# Mutating an antibody against a transport-associated OB type 2 domain-containing protein

Target, from a marine sediment metagenome: MIKGKVAGFKGGCALVDSPIGIIACERKVGTPEGRKVTVCIRPESFEVLEGEEGRNLNTFKGKVESLLFVGESYEGEVSVGEARLIVRFNPAAILKESDEVKLYINPKRCHILLR

Starting antibody Fv, with heavy (HC) and light (LC) chains each numbered sequentially: VH: QVQLQESGAELVRPGASVKLSCKASGYNFAQYFYNWVKQRPGQGLEWIGNILPLFDLTNYNQKFKDKATLTVDKSSNTAYIQLSSPTSEDSAVYYCTRRGYTLQYWGQGTTLTVSA VL: DIQLTQSPALMSASPGEKVTMTCSASSSIDDVYWYQQKPRSSPKPWIYLTSNLASGVPARFSGSGSGTSYSLTISSMEAEDAATYYCQQYFGAPTTFGGGTKLELK

Here is the predicted structure of the unmutated complex.
């Protein structure tokens, strides 16, 4: 859960100003500009991008702070901007603490709740 | 930590267009609004406008719509403000800031002097 | 546009005095941000989201308010607190600043 404020709208998305930067979220009718919101993103909704992919929408560099094996995957804490995110990683991903990671979040997986 | 490095002081003649820069360090340049703020000597702070590099989305204070043009260069993590047809009233310190939800980062300011 | 009016424009305080300055909005907003600025320096973030102190700000500072009325308080004035303080709203476009309160050491 990421606290934020609606800062505008573009391309069918609400632009949420948050501790990790602007998050583009699929717009729901009636989401007013200037309102405090919470953006809910499930740990499995983060995609790890490899290399110099050109995807720009909702792409965030972060640092892996911790990893925990949770049976069939890893859960990690990733620092991005002013926040720490819980991310579920594919067990085939070769990641270590202190690694840089590039995360993508589909705007359809960014759920806005009014606060 | 994020640092905003602004270009050096400028002295221009009236009417000579000028472009000031703000280079951001740190991650995720495209994901933040970069703001420009004007402060005339001995005066308060005026918001000029901002730009979100992700969409090249600009918002301007109505007062500055015909004076300022905001752009970015994502390859160099640099935001720009261009001032058209400067007059002595444009002599000021110009700050760039990165707005966030909780924290804001300020550049050191660029002094612009428009000779009479 | 949401106008912010700061009061007083100028005030003085002796060491140890309690200082309170205000920021009034022309329409309801959800939070203000406060900045401290000393001569020949850029503004420094001081209080964010109405009541949270920025890193390094002394505990004698506090912020409060809601709706159209906000304040910054110094529980006990110190010489280093002499500065100009600005409030800012980030609720509506355009973002706006108050005119500032200059606080002088008496």
């Amino acid at each position: 859960m990421i606290k934020g404020k609606v800062a505008g709208f573009k391309g069918g998305c609400a632009l949420v100003d948050s501790p990790i930067g602007i998050i583009a979220c699929e717009r729901k009718v009636g989401t007013p500009e200037g309102r405090k919101v919470t953006v809910c993103i499930r740990p499995e909704s983060f995609e790890v991008l490899e290399g110099e992919e050109g995807r720009n929408l909702n792409t965030f560099k972060g640092k892996v702070e911790s990893l925990l094996f949770v049976g069939e995957s890893y859960e990690g804490e990733v620092s991005v901007g002013e926040a720490r995110l819980i991310v579920r990683f594919n067990p085939a991903a070769i990641l270590k603490e202190s690694d840089e990671v590039k995360l993508y979040i589909n705007p359809k997986r960014c759920h806005i709740l009014l606060r | 930590q994020v640092q905003l490095q602004e270009s050096g002081a400028e002295l221009v003649r009236p009417g000579a267009s000028v472009k000031l820069s703000c280079k951001a360090s740190g991650y995720n340049f495209a994901q933040y609004f970069y703001n420009w703020v004007k402060q005339r000597p001995g005066q308060g702070l005026e918001w000029i406008g901002n730009i979100l590099p992700l969409f090249d989305l600009t918002n301007y204070n109505q007062k500055f719509k015909d004076k300022a043009t905001l752009t970015v260069d994502k390859s160099s993590n640099t935001a720009y403000i261009q001032l058209s047809s400067p007059t002595s009233e444009d002599s000021a310190v110009y700050y760039c800031t990165r707005r966030g939800y909780t924290l804001q980062y300020w550049g050191q300011g660029t002094t612009l002097t428009v000779s009479a | 546009d949401i106008q912010l009016t700061q009061s007083p424009a100028l005030m003085s305080a002796s060491p140890g005095e309690k200082v309170t300055m205000t920021c009034s909005a022309s329409s309801s907003i959800d939070d203000v941000y406060w900045y401290q600025q000393k001569p020949r320096s850029s503004p420094k973030p001081w209080i964010y989201l109405t009541s949270n102190l920025a890193s390094g700000v002394p505990a004698r500072f506090s912020g409060s308010g809601s709706g159209t009325s906000y304040s910054l308080t110094i529980s006990s004035m110190e010489a280093e607190d002499a500065a100009t303080y600005y409030c800012q709203q980030y609720f509506g476009a355009p973002t706006t600043f108050g005119g500032g309160t200059k606080l002088e050491l008496k």

All structures and binding outcomes here are computed predictions, not measurements.

## HC Gln31 to Asn, Tyr32 to Phe and Leu57 to Met

HC Gln31 hydrogen-bonds to the backbone of target Ile22 and Asn56 and rests on Phe60. HC Tyr32 lies against target Ile20 and Gly21, while HC Leu57 grazes target Leu15. Do these mutations help or hurt?

They help predicted binding, making this mutant the best design so far. The shorter HC Asn31 bonds to the backbone of target Thr59 instead of Asn56, HC Phe32 keeps the ring contacts, and flexible HC Met57 settles against target Leu15. Any of the three could be responsible.

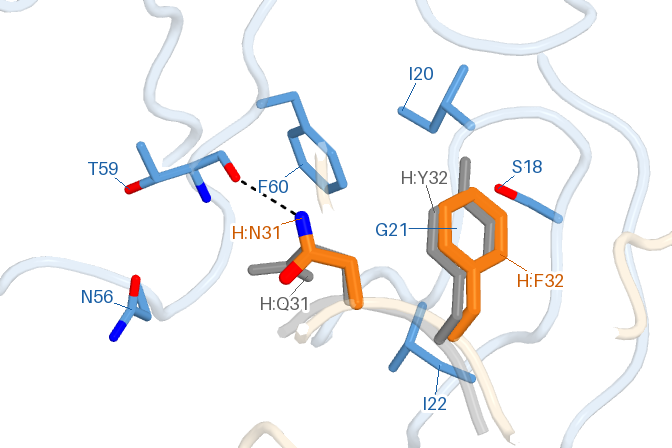
HC Gln31 to Asn and Tyr32 to Phe near target Ile20, Ile22, Asn56 and Thr59, with old side chains gray, new ones orange and target residues blue. Throughout, dashed lines are the polar contacts of just the one model drawn; the text counts only contacts that most of the models share.

## HC Leu103 to Gly

HC Leu103, in CDR-H3, leans on target Glu82. Should we worry about removing its side chain?

Yes, binding is predicted to worsen. Glycine loses that contact and may loosen the loop. Hydrogen bonds around CDR-H1 also rearrange.

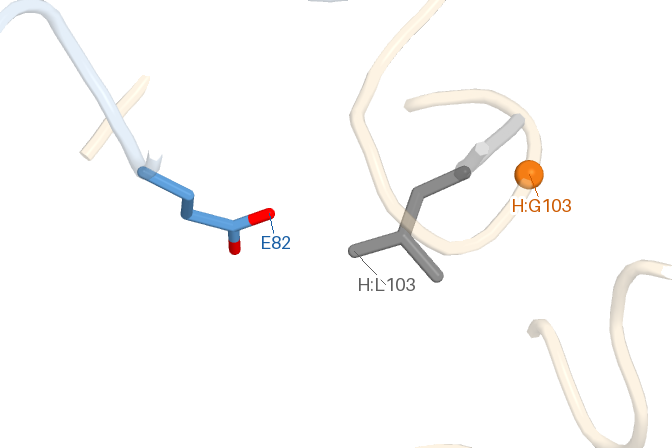
HC Leu103 to Gly beside target Glu82.

## HC Ala30 to Ile

HC Ala30, in CDR-H1, has no lasting target contact. What happens to affinity with isoleucine here?

Predicted affinity rises, and this becomes the best design so far. HC Ile30 reaches target Asn56, probably filling space that alanine leaves empty. Elsewhere, HC Arg99 gains a salt bridge to target Asp17.

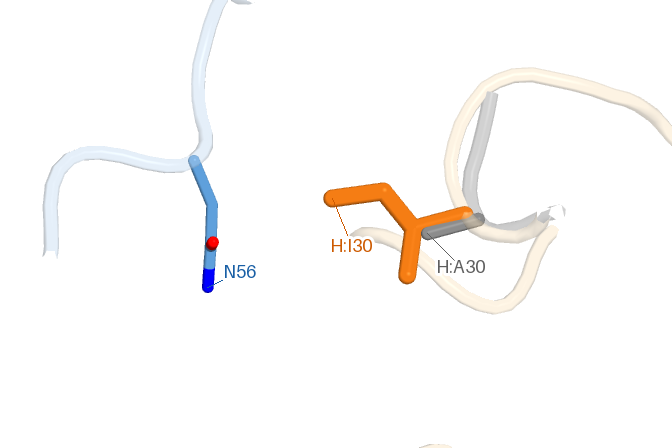
HC Ala30 to Ile beside target Asn56.

## HC Tyr34 to Thr

HC Tyr34 makes no steady contact with the target. Keep or toss a threonine here?

Toss; predicted binding worsens. Threonine makes no contact either, but HC Tyr27 loses target Lys61 and Glu100. The large ring may support CDR-H1 from within the antibody.

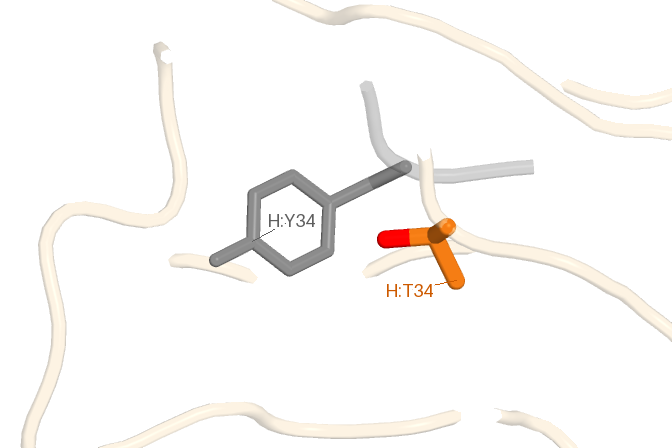
HC Tyr34 to Thr, with no target residue near enough to draw.

## HC Asn28 to Thr

HC Asn28 sits against target Phe60 and Lys61, hydrogen-bonding to the latter's backbone. Does threonine help or hurt?

It hurts in the prediction. Those contacts vanish, and HC Asn31 loses target Thr59 and Phe60. Short, branched threonine probably cannot reproduce the amide's backbone bond.

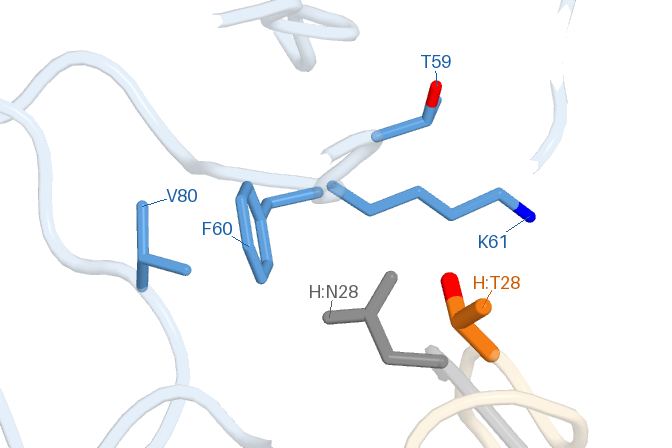
HC Asn28 to Thr near target Thr59, Phe60 and Lys61.

## HC Gly100 to Ser, HC Leu103 to Gly and LC Thr95 to Ala

HC Gly100 brushes target Asp17, HC Leu103 contacts target Glu82, and LC Thr95 has no stable partner. Might this combination wreck binding?

No, predicted binding is about unchanged, and the mutant is set aside. HC Ser100 hydrogen-bonds to target Glu82, which may offset losing the leucine.

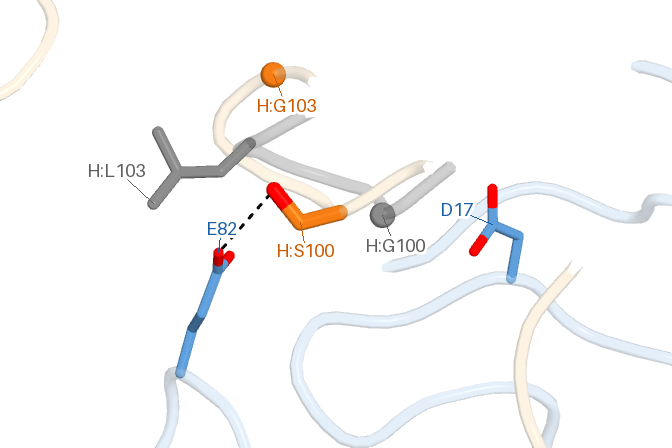
HC Gly100 to Ser and Leu103 to Gly near target Asp17 and Glu82.

## HC Asn31 to Glu

HC Asn31 bonds backbone to backbone with target Ile22, bonds to the Thr59 backbone and touches Phe60. What does glutamate do to affinity?

Predicted affinity falls sharply, and the complex has no reliable modelled arrangement. New contacts are therefore unknown, but a carboxylate, unlike an amide, cannot donate a hydrogen bond and may be costly to bury here.

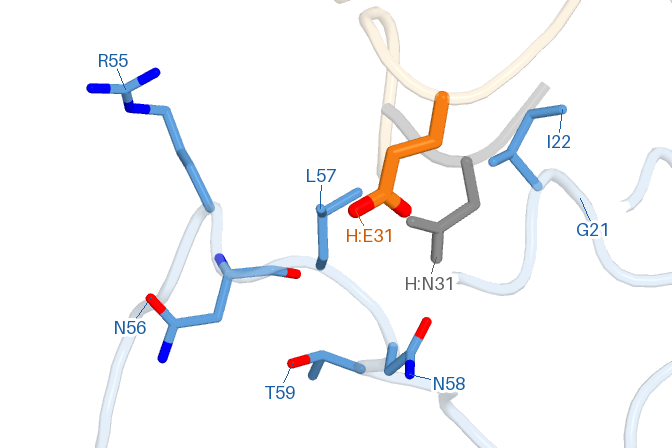
HC Asn31 to Glu near target Ile22, Asn56 and Thr59.

## HC Ile30 to Thr, Asn31 to Gln and Arg99 to Gln

HC Ile30 touches target Asn56, HC Asn31 holds target Ile22, Thr59 and Phe60, and HC Arg99 pairs with target Asp17. Keep or toss these mutations?

Toss; predicted binding is much worse. HC Thr30 loses its contact, HC Gln31 retains only the backbone bond to target Ile22, and neutral HC Gln99 cannot form the salt bridge. The three losses cannot be weighed separately.

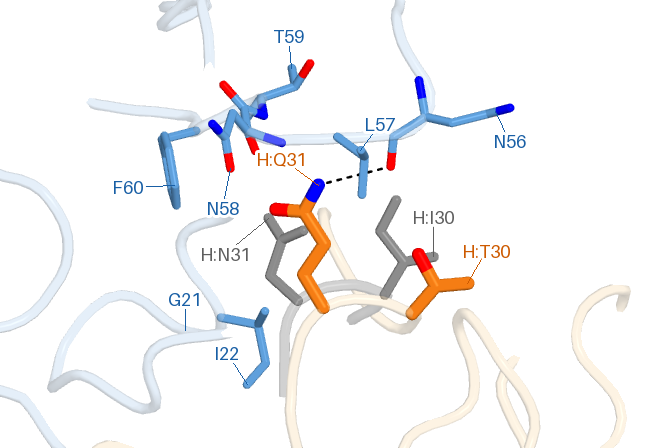
HC Ile30 to Thr and Asn31 to Gln near target Ile22, Asn56, Thr59 and Phe60.

## HC Leu52 to Phe

HC Leu52, in CDR-H2, nestles against target Ile22. Does a larger hydrophobic side chain help or hurt?

It hurts predicted binding badly, even though HC Phe52 touches both target Ile22 and Leu15. The contacts do not explain this; the rigid ring may crowd the site.

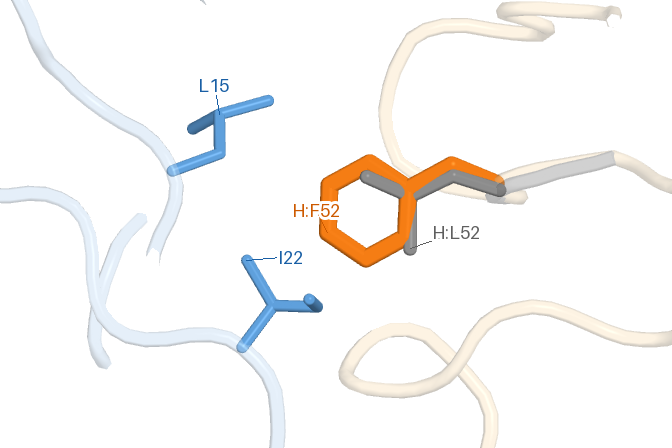
HC Leu52 to Phe beside target Leu15 and Ile22.

## HC Tyr27 to Arg, HC Phe55 to Tyr and LC Asp30 to Leu

HC Tyr27 lies against target Lys61 and hydrogen-bonds to Glu100. HC Phe55 covers target Lys10 and Leu15, and LC Asp30 touches target Lys36. Is there reason to worry?

Yes, binding is expected to weaken. HC Arg27 forms a salt bridge with target Glu100 and HC Tyr55 keeps its partners, but LC Leu30 only skims the target. Removing an acid beside a lysine may contribute, as may HC Leu103 slipping off target Glu82.

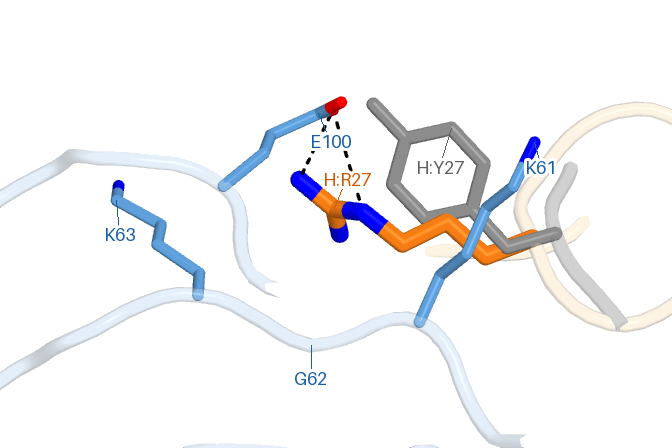
HC Tyr27 to Arg near target Lys61, Gly62 and Glu100.

## LC Tyr90 to Lys

LC Tyr90, in CDR-L3, now only grazes target Lys5. What happens to affinity with lysine in its place?

Predicted affinity falls. Contact remains just as faint and does not explain the drop. Charge repulsion or loss of the ring's support for the loop is possible.

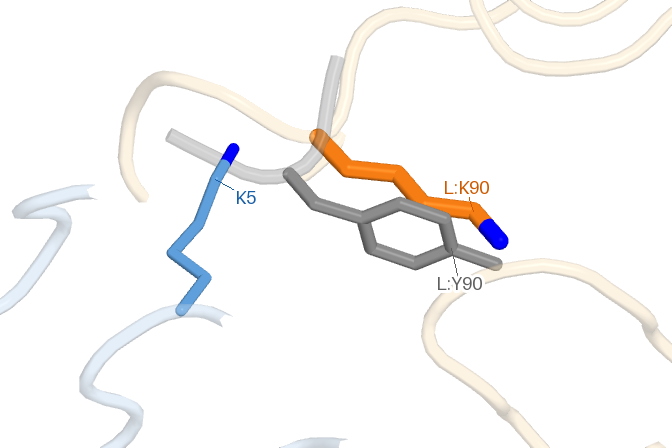
LC Tyr90 to Lys beside target Lys5.

## HC Phe55 to Val, HC Gly100 to Ser and LC Asp30 to Asn

HC Phe55 contacts target Lys10 and Leu15, HC Gly100 skims target Asp17, and LC Asp30 meets target Lys36. Keep or toss?

Either, since predicted binding hardly moves; the best design so far stays. The smaller HC Val55 loses target Leu15, and HC Ser100 makes only light contacts. LC Asn30 keeps target Lys36 and adds a bond to the Gly34 backbone, perhaps compensating.

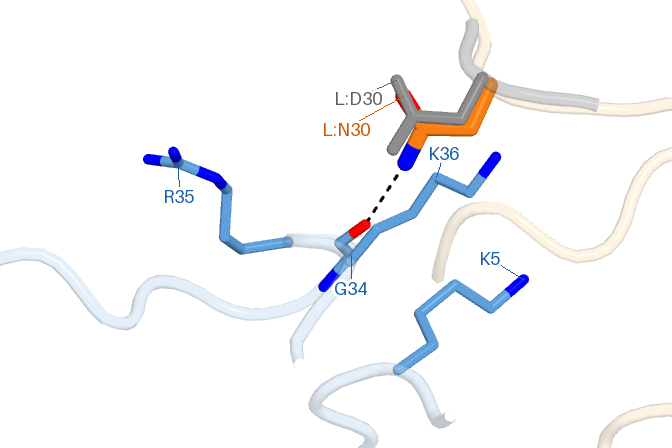
LC Asp30 to Asn near target Lys5, Gly34 and Lys36.

## HC Tyr34 to Thr, Gly100 to Thr and Thr102 to Ile

HC Tyr34 is off the interface, HC Gly100 brushes target Asp17, and HC Thr102 hydrogen-bonds to target Glu82. Do these mutations help or hurt?

Neither, by prediction, and they are not kept. HC Tyr27 again loses its partners, and HC Thr100 makes little contact. HC Ile102 trades the hydrogen bond for nonpolar contact with target Pro19, which may balance the loss.

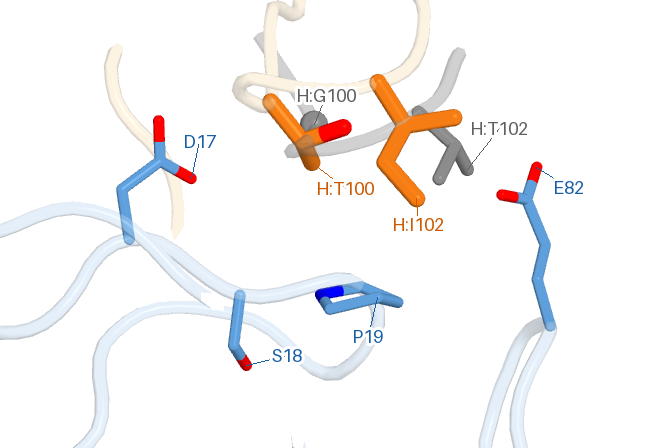
HC Gly100 to Thr and Thr102 to Ile near target Asp17, Pro19 and Glu82.

## HC Gly100 to Ser, Leu103 to Gly and Gln104 to Glu

HC Gly100 lies just within reach of target Asp17, HC Leu103 rests on target Glu82, and HC Gln104 has no steady partner. Should we fear for binding?

No, it is predicted to improve, and this becomes the best design so far. HC Ser100 bonds to target Glu82, which HC Gly103 merely grazes. HC Thr102 gains target Pro19, although HC Arg99 loses its salt bridge.

The earlier mutant with this serine and glycine, which had LC Ala95 and lacked HC Glu104, only broke even. Glutamate may therefore contribute, but indirectly, since it has no stable target contact.

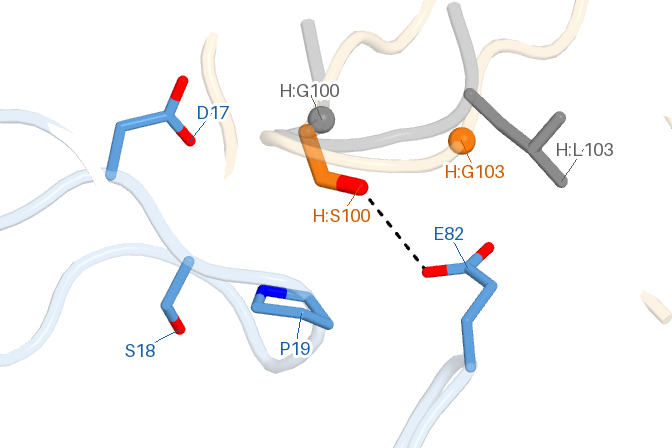
HC Gly100 to Ser and Leu103 to Gly near target Asp17, Pro19 and Glu82.

## HC Tyr34 to Thr, LC Tyr90 to Arg and LC Thr95 to Ala

LC Tyr90 bonds through its backbone to target Lys5, while the other two residues lack steady contacts. What happens to affinity?

Predicted affinity holds steady, and the mutant is not adopted. LC Arg90 loses the bond and HC Tyr27 again lets go, while HC Asn28 gains a bond to the target Thr59 backbone. That may compensate; a positive charge at LC position 90 is apparently not always costly.

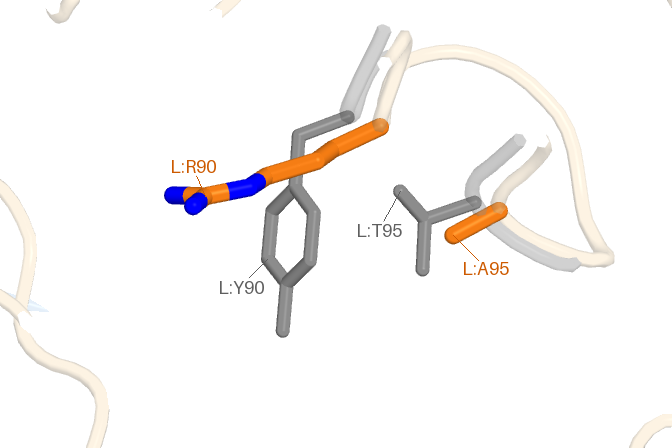
LC Tyr90 to Arg and Thr95 to Ala, with no target residue near enough to draw.

## HC Asn28 to Tyr, HC Met57 to Leu and LC Phe91 to Gln

HC Asn28 bonds to the target Lys61 backbone, HC Met57 touches target Leu15, and LC Phe91 skims target Lys5. Keep or toss?

Toss; modelled binding is far worse. HC Tyr28 lies along target Thr59, Phe60 and Lys61 without the hydrogen bond, while HC Leu57 and LC Gln91 make only glancing contacts. Losing the amide is a plausible cause, as with threonine, but is not isolated here.

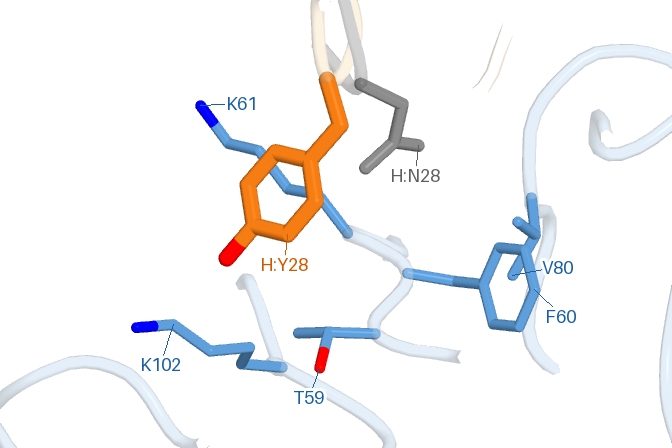
HC Asn28 to Tyr near target Thr59, Phe60 and Lys61.

## HC Tyr27 to Ile, HC Phe55 to Met and LC Phe91 to Tyr

HC Tyr27 engages target Lys61 and Glu100, HC Phe55 covers target Lys10 and Leu15, and LC Phe91 brushes target Lys5. Do the replacements help or hurt?

They hurt predicted binding greatly. HC Ile27 loses target Glu100, and LC Asp30 loses target Lys36. HC Met55 adds target Leu57 and a backbone bond to Lys10, while LC Tyr91 changes little. Other mutants lose Glu100 at no net cost, so that alone is an incomplete explanation.

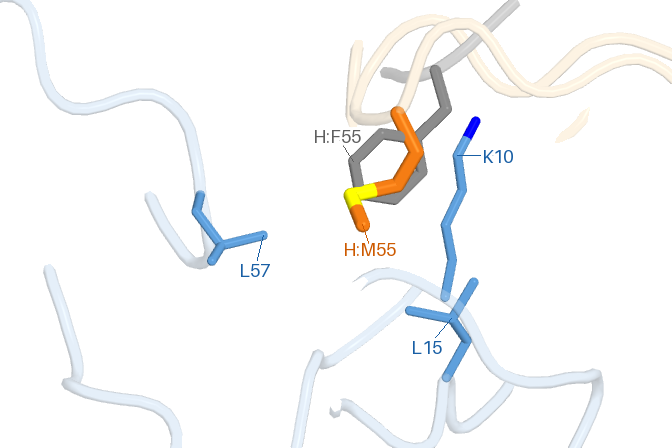
HC Phe55 to Met near target Lys10, Leu15 and Leu57.

## HC Asn31 to Ala, HC Arg98 to Asn and LC Asp30 to Ser

HC Asn31 holds target Ile22, Thr59 and Phe60. Salt bridges now join HC Arg98 to target Glu82 and LC Asp30 to target Lys5. Should these mutations worry us?

Yes, binding is predicted to worsen greatly. HC Ala31 keeps only the backbone bond to target Ile22, and both salt bridges disappear. The losses probably add up.

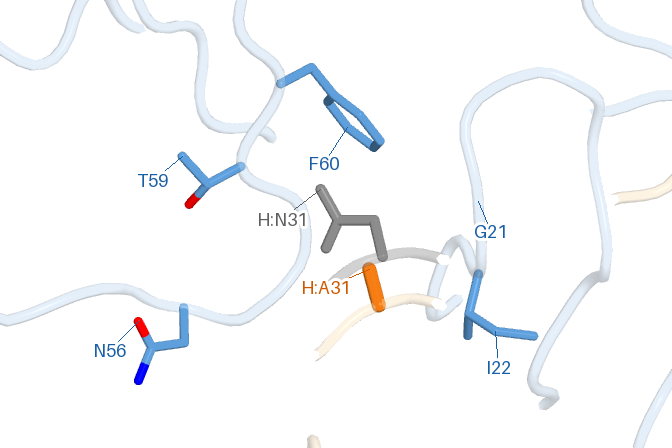
HC Asn31 to Ala near target Ile22, Thr59 and Phe60.

## What this target wants from a binder

The best design overall carries HC Ile30, Asn31, Phe32, Met57, Ser100, Gly103 and Glu104. It has a confidently modelled interface and is predicted to bind far better than the starting antibody.

Its sequence: VH: QVQLQESGAELVRPGASVKLSCKASGYNFINFFYNWVKQRPGQGLEWIGNILPLFDMTNYNQKFKDKATLTVDKSSNTAYIQLSSPTSEDSAVYYCTRRSYTGEYWGQGTTLTVSA VL: DIQLTQSPALMSASPGEKVTMTCSASSSIDDVYWYQQKPRSSPKPWIYLTSNLASGVPARFSGSGSGTSYSLTISSMEAEDAATYYCQQYFGAPTTFGGGTKLELK

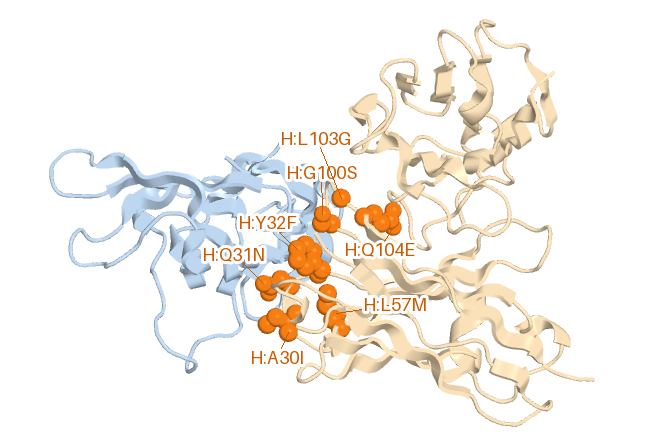
The whole final complex, with the target pale blue, the binder pale orange and side chains that differ from the start as orange spheres.

The predictions favor small amides at HC positions 28 and 31, bonding to the backbone of target Lys61 and Thr59. Nearby, they favor HC Ile30 against target Asn56 and HC Tyr27 against target Lys61 and Glu100.

The target's nonpolar patch of Leu15, Ile20 and Ile22 is met by HC Phe32, Phe33, Leu52, Phe55 and Met57. Fit appears to matter more than bulk, especially at HC Leu52.

Around the charged residues, the favored design offers target Glu82 a salt bridge from HC Arg98 and hydrogen bonds from HC Ser100 and Tyr105. The acidic LC Asp30 and Asp31 pair with target Lys5 and Lys36. HC Tyr101 spans target Lys3 to Lys5 and Asp17 to Pro19, though it is never mutated to test its importance.

Above all, the predictions argue against glutamate at HC position 31 and phenylalanine at HC position 52. They also disfavor threonine at HC position 28, lysine at LC position 90, and shrinking HC Tyr34 or Leu103 without compensating mutations.